The target is elongation factor 1-beta from a Thermoprotei archaeon.

Target sequence: MSGGRVLVVVKVYPESPEVSIEDLIERIKSVLPQNISLEKSEIEEIGFGIKILRAYIVMPEEYEGGTSDIENKLLSTEGVSQIEIEYVTRLPS

Starting nanobody, numbered sequentially along the chain: QVQLQESGGGLVQAGDSLRLSCAASGRLPSDKLVGWFRQAPGKEREFVAASYKPNLYADSVKGRFTISRNNAKNTVYLQMNSLKPEDTAVYYCVAQDRVYDDDIGGYIKTYYWGQGTQVTVSS

A model of the two together, with the target as the first chain:
């Protein structure tokens, strides 16, 4: 069935505390393909004035390249230092 | 409850390297944020580096400074390479802890600071 969807929850670590999380959100939206969406964004304040982004990304289950493609796109985004996939789950359809 | 003591500061010339150490009197929890701040004369205290996952750096020091920790020795290090006169400051070690707050019935983030070590970089 071509209607299956997957939720990928990713922690996105900025290159430095000077990087605006709002700018990161916009940059991430711009590198994601049309069939992949950033559905939700949470900001986690870890201390020392440092914020990290928790991104809720929804993609088709049969997306070519899978989560590896999304990881590469996120890692190549300006201002991103590292990403960490927290979990991946299949959404009800 | 954790006491932090910095060492390794001194007077050096531009381009030199220096390694700061921060020894803790108690156990540094591996899941707690530990890092370095600095304060130059007449300026506000600013973030330098944090040991977290991944390690995080201020733009001004990225590529020149490296933070590391030795959990067996309860020690955090700041390796400072290619030092510049603008790196002149008092450097403070800081550790985050979680302390139970009776008023809210939960844990809050609190911070322990060292007394600082002077780094002076001459041109």

All structures and outcomes described here are computed predictions, and none comes from an experiment.

The first candidate changes the nanobody's tyrosine 111 to tryptophan in CDR3, where the tyrosine rests against target Phe48. The substitution is predicted to diminish binding greatly. No reliable bound arrangement emerges, so one can only infer that the larger ring does not fit beside Phe48.

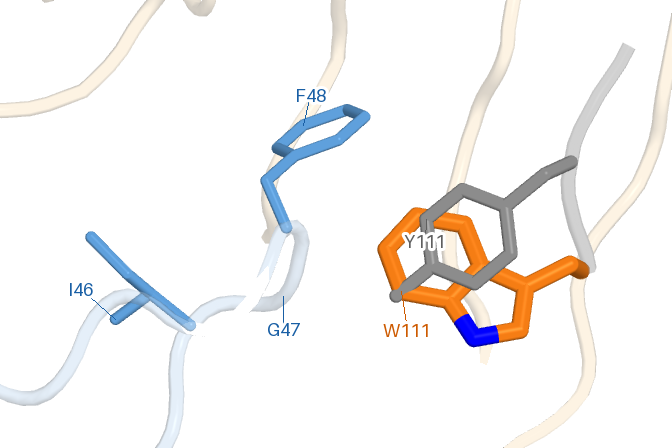
Tyrosine 111 to tryptophan, with the old side chain in gray, the new one in orange, and target Ile46, Gly47 and Phe48 in blue. These views use one predicted model apiece and draw its polar contacts as dashes; the description keeps to bonds found in a majority of the models.

Also in CDR3, glutamine 96 to glycine alters a residue that hydrogen-bonds to the backbone of target Ile46. The predicted effect is strongly negative, and the nanobody's placement becomes uncertain. Glycine has no amide side chain to offer and may also loosen the loop.

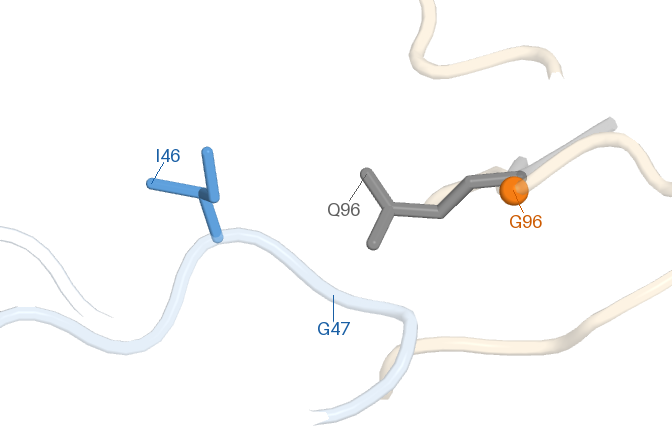
Glutamine 96 to glycine, with target Ile46 and Gly47.

Lysine 109 to arginine exchanges a CDR3 residue that hydrogen-bonds to the backbone of target Glu45. Predicted binding is essentially unchanged, and the starting design is retained. Arginine preserves the bond and also leans on target Ile46, which suggests that either long, positive donor serves here.

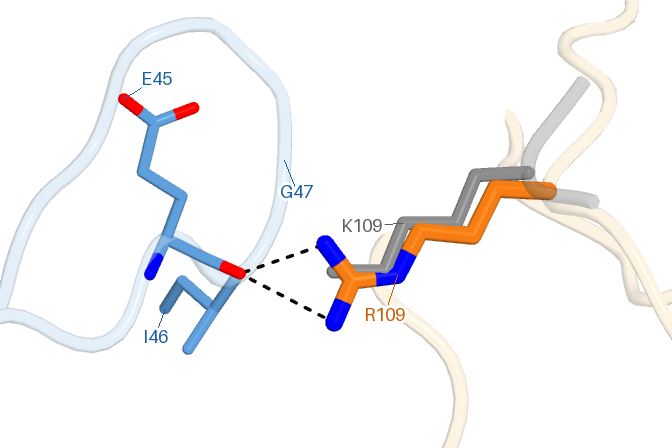
Lysine 109 to arginine, with target Glu45, Ile46 and Gly47.

In CDR1, leucine 33 to alanine shortens a side chain that lies over target Gly47 and Phe48. This candidate is predicted to bind much worse. The complex cannot be modelled with confidence, but a methyl group is probably too short to cover this nonpolar patch.

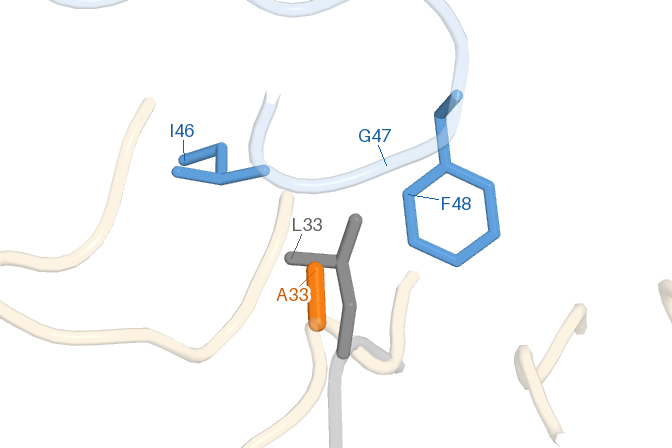
Leucine 33 to alanine, with target Ile46, Gly47 and Phe48.

Lysine 53 to asparagine, in CDR2, replaces the salt-bridge partner of target Glu84. The substitution is predicted to be harmful. It yields no dependable model of the complex, though a shorter, neutral side chain would be expected to give up the charge pairing.

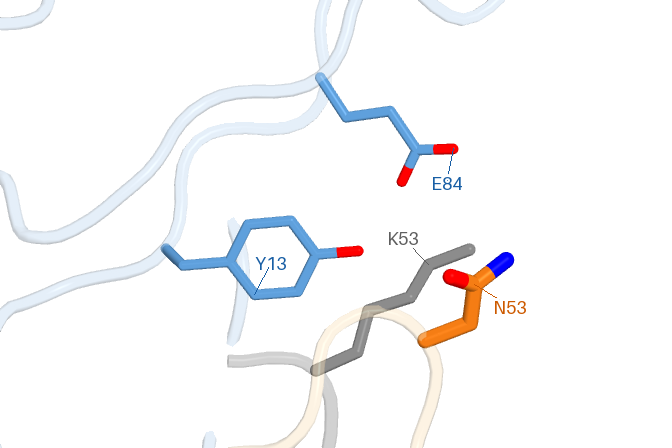
Lysine 53 to asparagine, with target Tyr13 and Glu84.

Next to it, tyrosine 52 to valine replaces a ring that sits against target Tyr13 and Ile46. The predicted effect is negative, and the binding geometry is left unresolved. Valine is hydrophobic, but it probably lacks the reach to span both target residues.

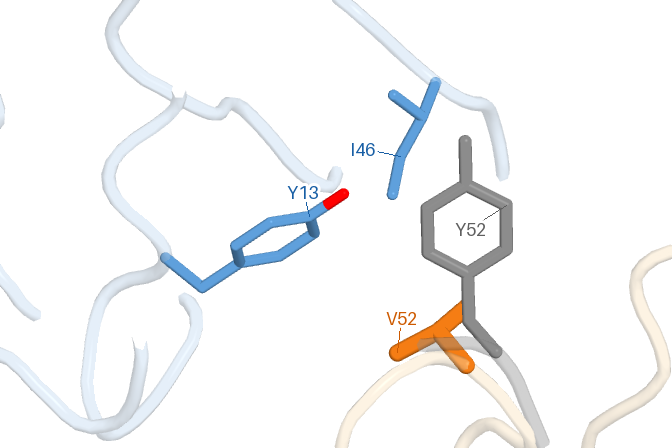
Tyrosine 52 to valine, with target Tyr13 and Ile46.

Tyrosine 111 to valine returns to the CDR3 ring that contacts target Phe48. The candidate is predicted to bind worse than the starting design. Valine only grazes Phe48, and although nanobody Gln96 now meets that ring, nanobody Phe47 loses it and Lys53 loses its salt bridge to target Glu84. With both larger and smaller replacements disfavored, the site appears matched to tyrosine's size.

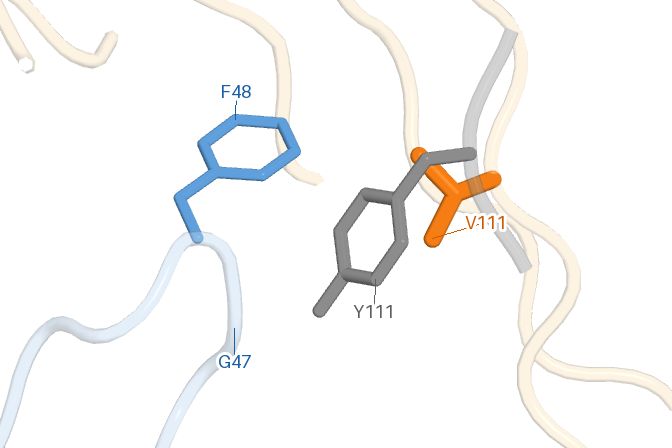
Tyrosine 111 to valine, with target Gly47 and Phe48.

In CDR2, leucine 56 to isoleucine reshapes a side chain that touches target Ile50. This is predicted to boost binding, and the candidate becomes the best design so far. Isoleucine reaches target Pro17 as well as Ile50, while nanobody Leu33 picks up target Ile46. Branching nearer the backbone seems to suit this nonpolar surface.

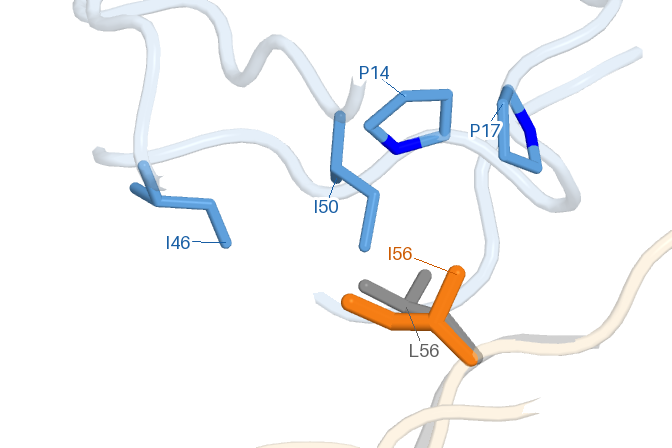
Leucine 56 to isoleucine, with target Pro14, Pro17, Ile46 and Ile50.

On that background, proline 54 to alanine changes a CDR2 residue lying against target Tyr13 and Gln82. The predicted effect is positive, and the substitution is carried forward. Alanine keeps both contacts. Nanobody Ile56 now touches target Ser16, and the backbone of nanobody Tyr57 hydrogen-bonds to Ser16 and to the backbone of target Glu15, while nanobody Lys62 gives up its own bond to that backbone. Removing the proline ring may let the loop settle along the target's strand.

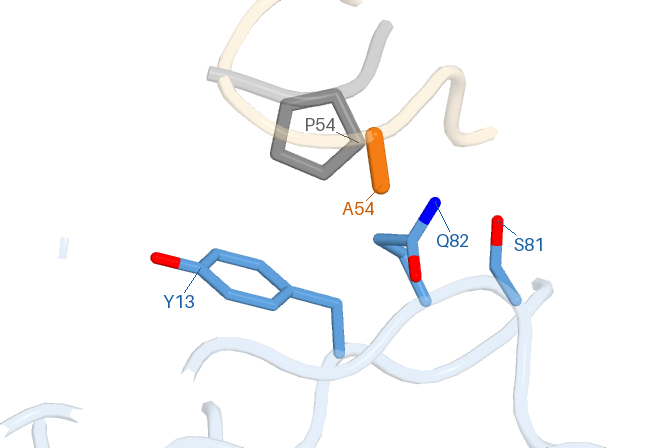
Proline 54 to alanine, with target Tyr13, Ser81 and Gln82.

Glutamine 96 to glycine recurs, now alongside Ala54 and Ile56, again replacing the residue bonded to the backbone of target Ile46. It is predicted to diminish binding relative to the best design so far. The bond disappears and glycine merely brushes target Phe48. Both results at this position suggest that the glutamine is a useful anchor.

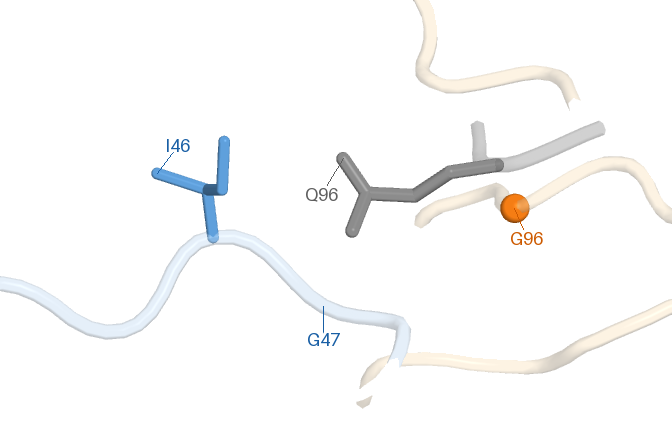
Glutamine 96 to glycine, with target Ile46 and Gly47.

Valine 94 to glutamine, at the base of CDR3, alters another neighbor of target Phe48. It is predicted to be very harmful. Glutamine still touches the ring, so the contacts alone do not explain the result. Burying a longer, polar side chain in hydrophobic surroundings is a plausible cost.

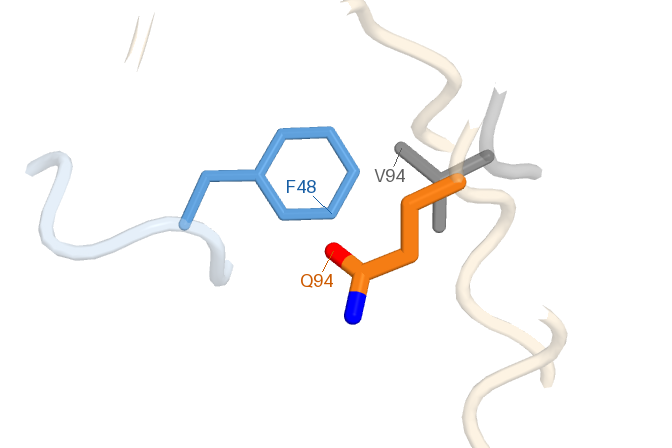
Valine 94 to glutamine, with target Phe48.

Asparagine 55 to leucine changes a CDR2 residue whose backbone hydrogen-bonds to target Ser81. The candidate is predicted to bind better, so Leu55 joins Ala54 and Ile56 in the best design so far. The backbone bond persists, and no new contact accounts for the gain. An effect on the loop's preferred shape is possible.

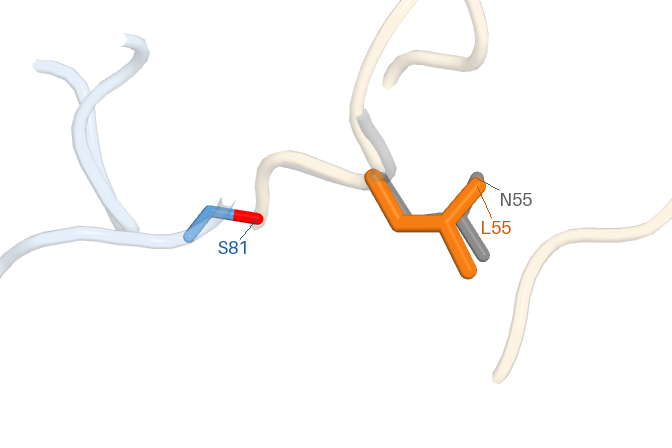
Asparagine 55 to leucine, with target Ser81.

Tyrosine 52 to phenylalanine removes the hydroxyl from the CDR2 ring that meets target Tyr13 and Ile46. The substitution is predicted to be harmless but brings no gain, and tyrosine stays. Both contacts survive. Together with the valine result, this implies that the ring matters and the hydroxyl is dispensable.

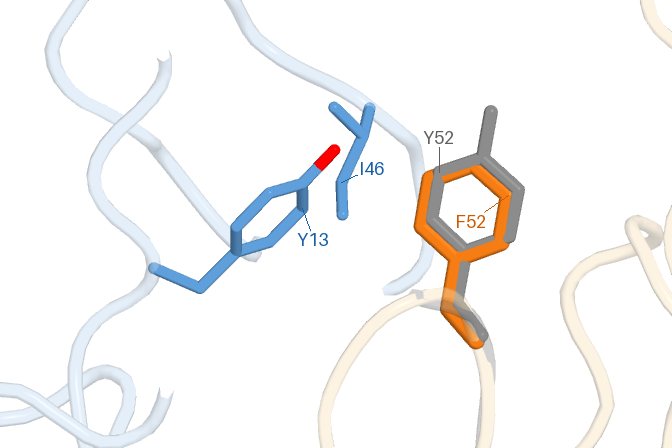
Tyrosine 52 to phenylalanine, with target Tyr13 and Ile46.

In CDR1, glycine 35 to methionine adds a side chain where there is only glancing contact with target Phe48. The predicted effect is strongly negative. Methionine and nanobody Trp113 both engage Phe48, but nanobody Leu33 and Phe47 lose it, and Leu33 also parts from target Gly47. Glycine apparently leaves room that the target's ring needs to sit among its usual partners.

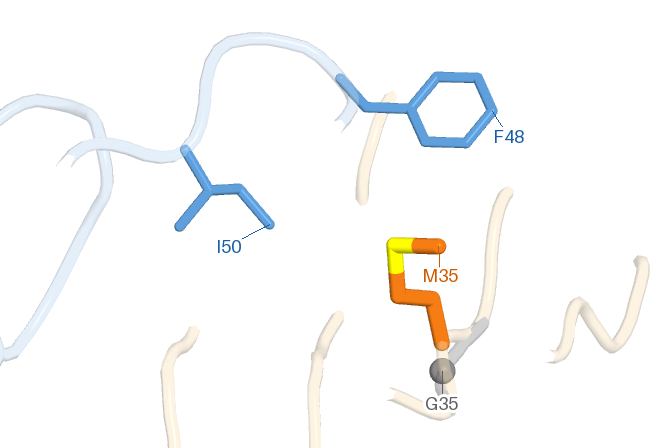
Glycine 35 to methionine, with target Phe48 and Ile50.

Tyrosine 57 to leucine alters the CDR2 residue whose backbone bonds to target Glu15 and Ser16. This candidate is predicted to bind worse than the best design so far. Both hydrogen bonds remain, leaving the loss unexplained by contacts. The tyrosine may help support the nanobody's own fold.

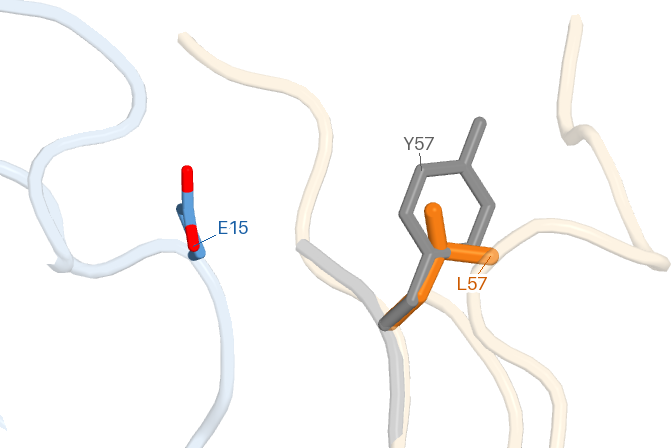
Tyrosine 57 to leucine, with target Glu15.

Leucine 33 to glycine removes the CDR1 side chain that covers target Gly47 and Phe48. It is predicted to diminish binding sharply. Glycine scarcely reaches Phe48, and a new contact between that ring and nanobody Gln96 does not compensate. As with alanine, the likely cause is lost hydrophobic bulk.

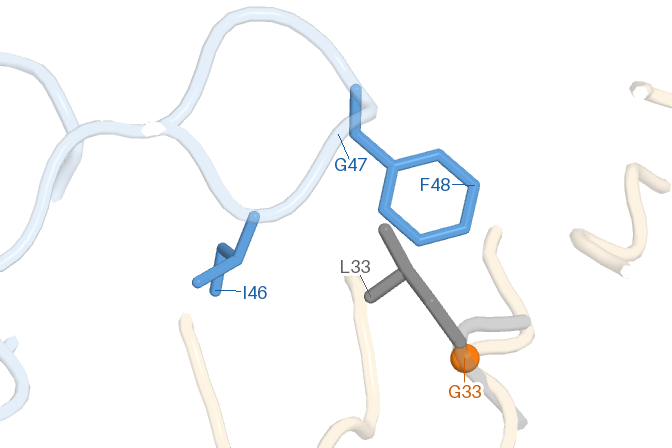
Leucine 33 to glycine, with target Ile46, Gly47 and Phe48.

The best design overall combines proline 54 to alanine, asparagine 55 to leucine and leucine 56 to isoleucine. It is predicted to bind much better than the starting nanobody, and its interface is modelled with confidence.

Final sequence: QVQLQESGGGLVQAGDSLRLSCAASGRLPSDKLVGWFRQAPGKEREFVAASYKALIYADSVKGRFTISRNNAKNTVYLQMNSLKPEDTAVYYCVAQDRVYDDDIGGYIKTYYWGQGTQVTVSS

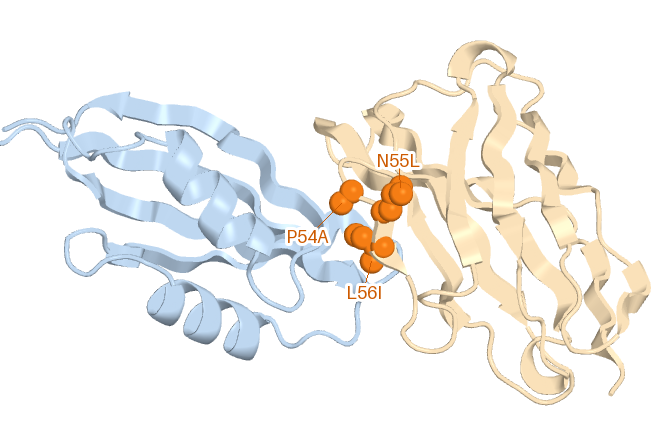
The final complex, with the target in pale blue, the nanobody in pale orange and the substituted side chains as orange spheres.

The predictions favor a binder that encloses target Phe48 in a closely fitted, largely nonpolar pocket, here lined by nanobody Leu33, Phe37, Phe47, Ala50, Val94 and Tyr111. Among the pocket positions varied, they prefer leucine's bulk at 33, a small hydrophobic side chain at 94 and a tyrosine-sized ring at 111, with glycine leaving space at nearby 35. Around the pocket, they favor an aromatic ring at 52 against target Tyr13 and Ile46, a positive charge at 53 for target Glu84, and hydrogen bonds to the target's backbone from glutamine at 96 and lysine or arginine at 109.

The predicted gains all lie in CDR2, with alanine at 54, leucine at 55 and isoleucine at 56, while tyrosine is best retained at 57. The predictions disfavor crowding the Phe48 pocket, trimming its walls or putting a polar side chain at 94, as well as removing the ring at 52, the charge at 53 or the amide at 96.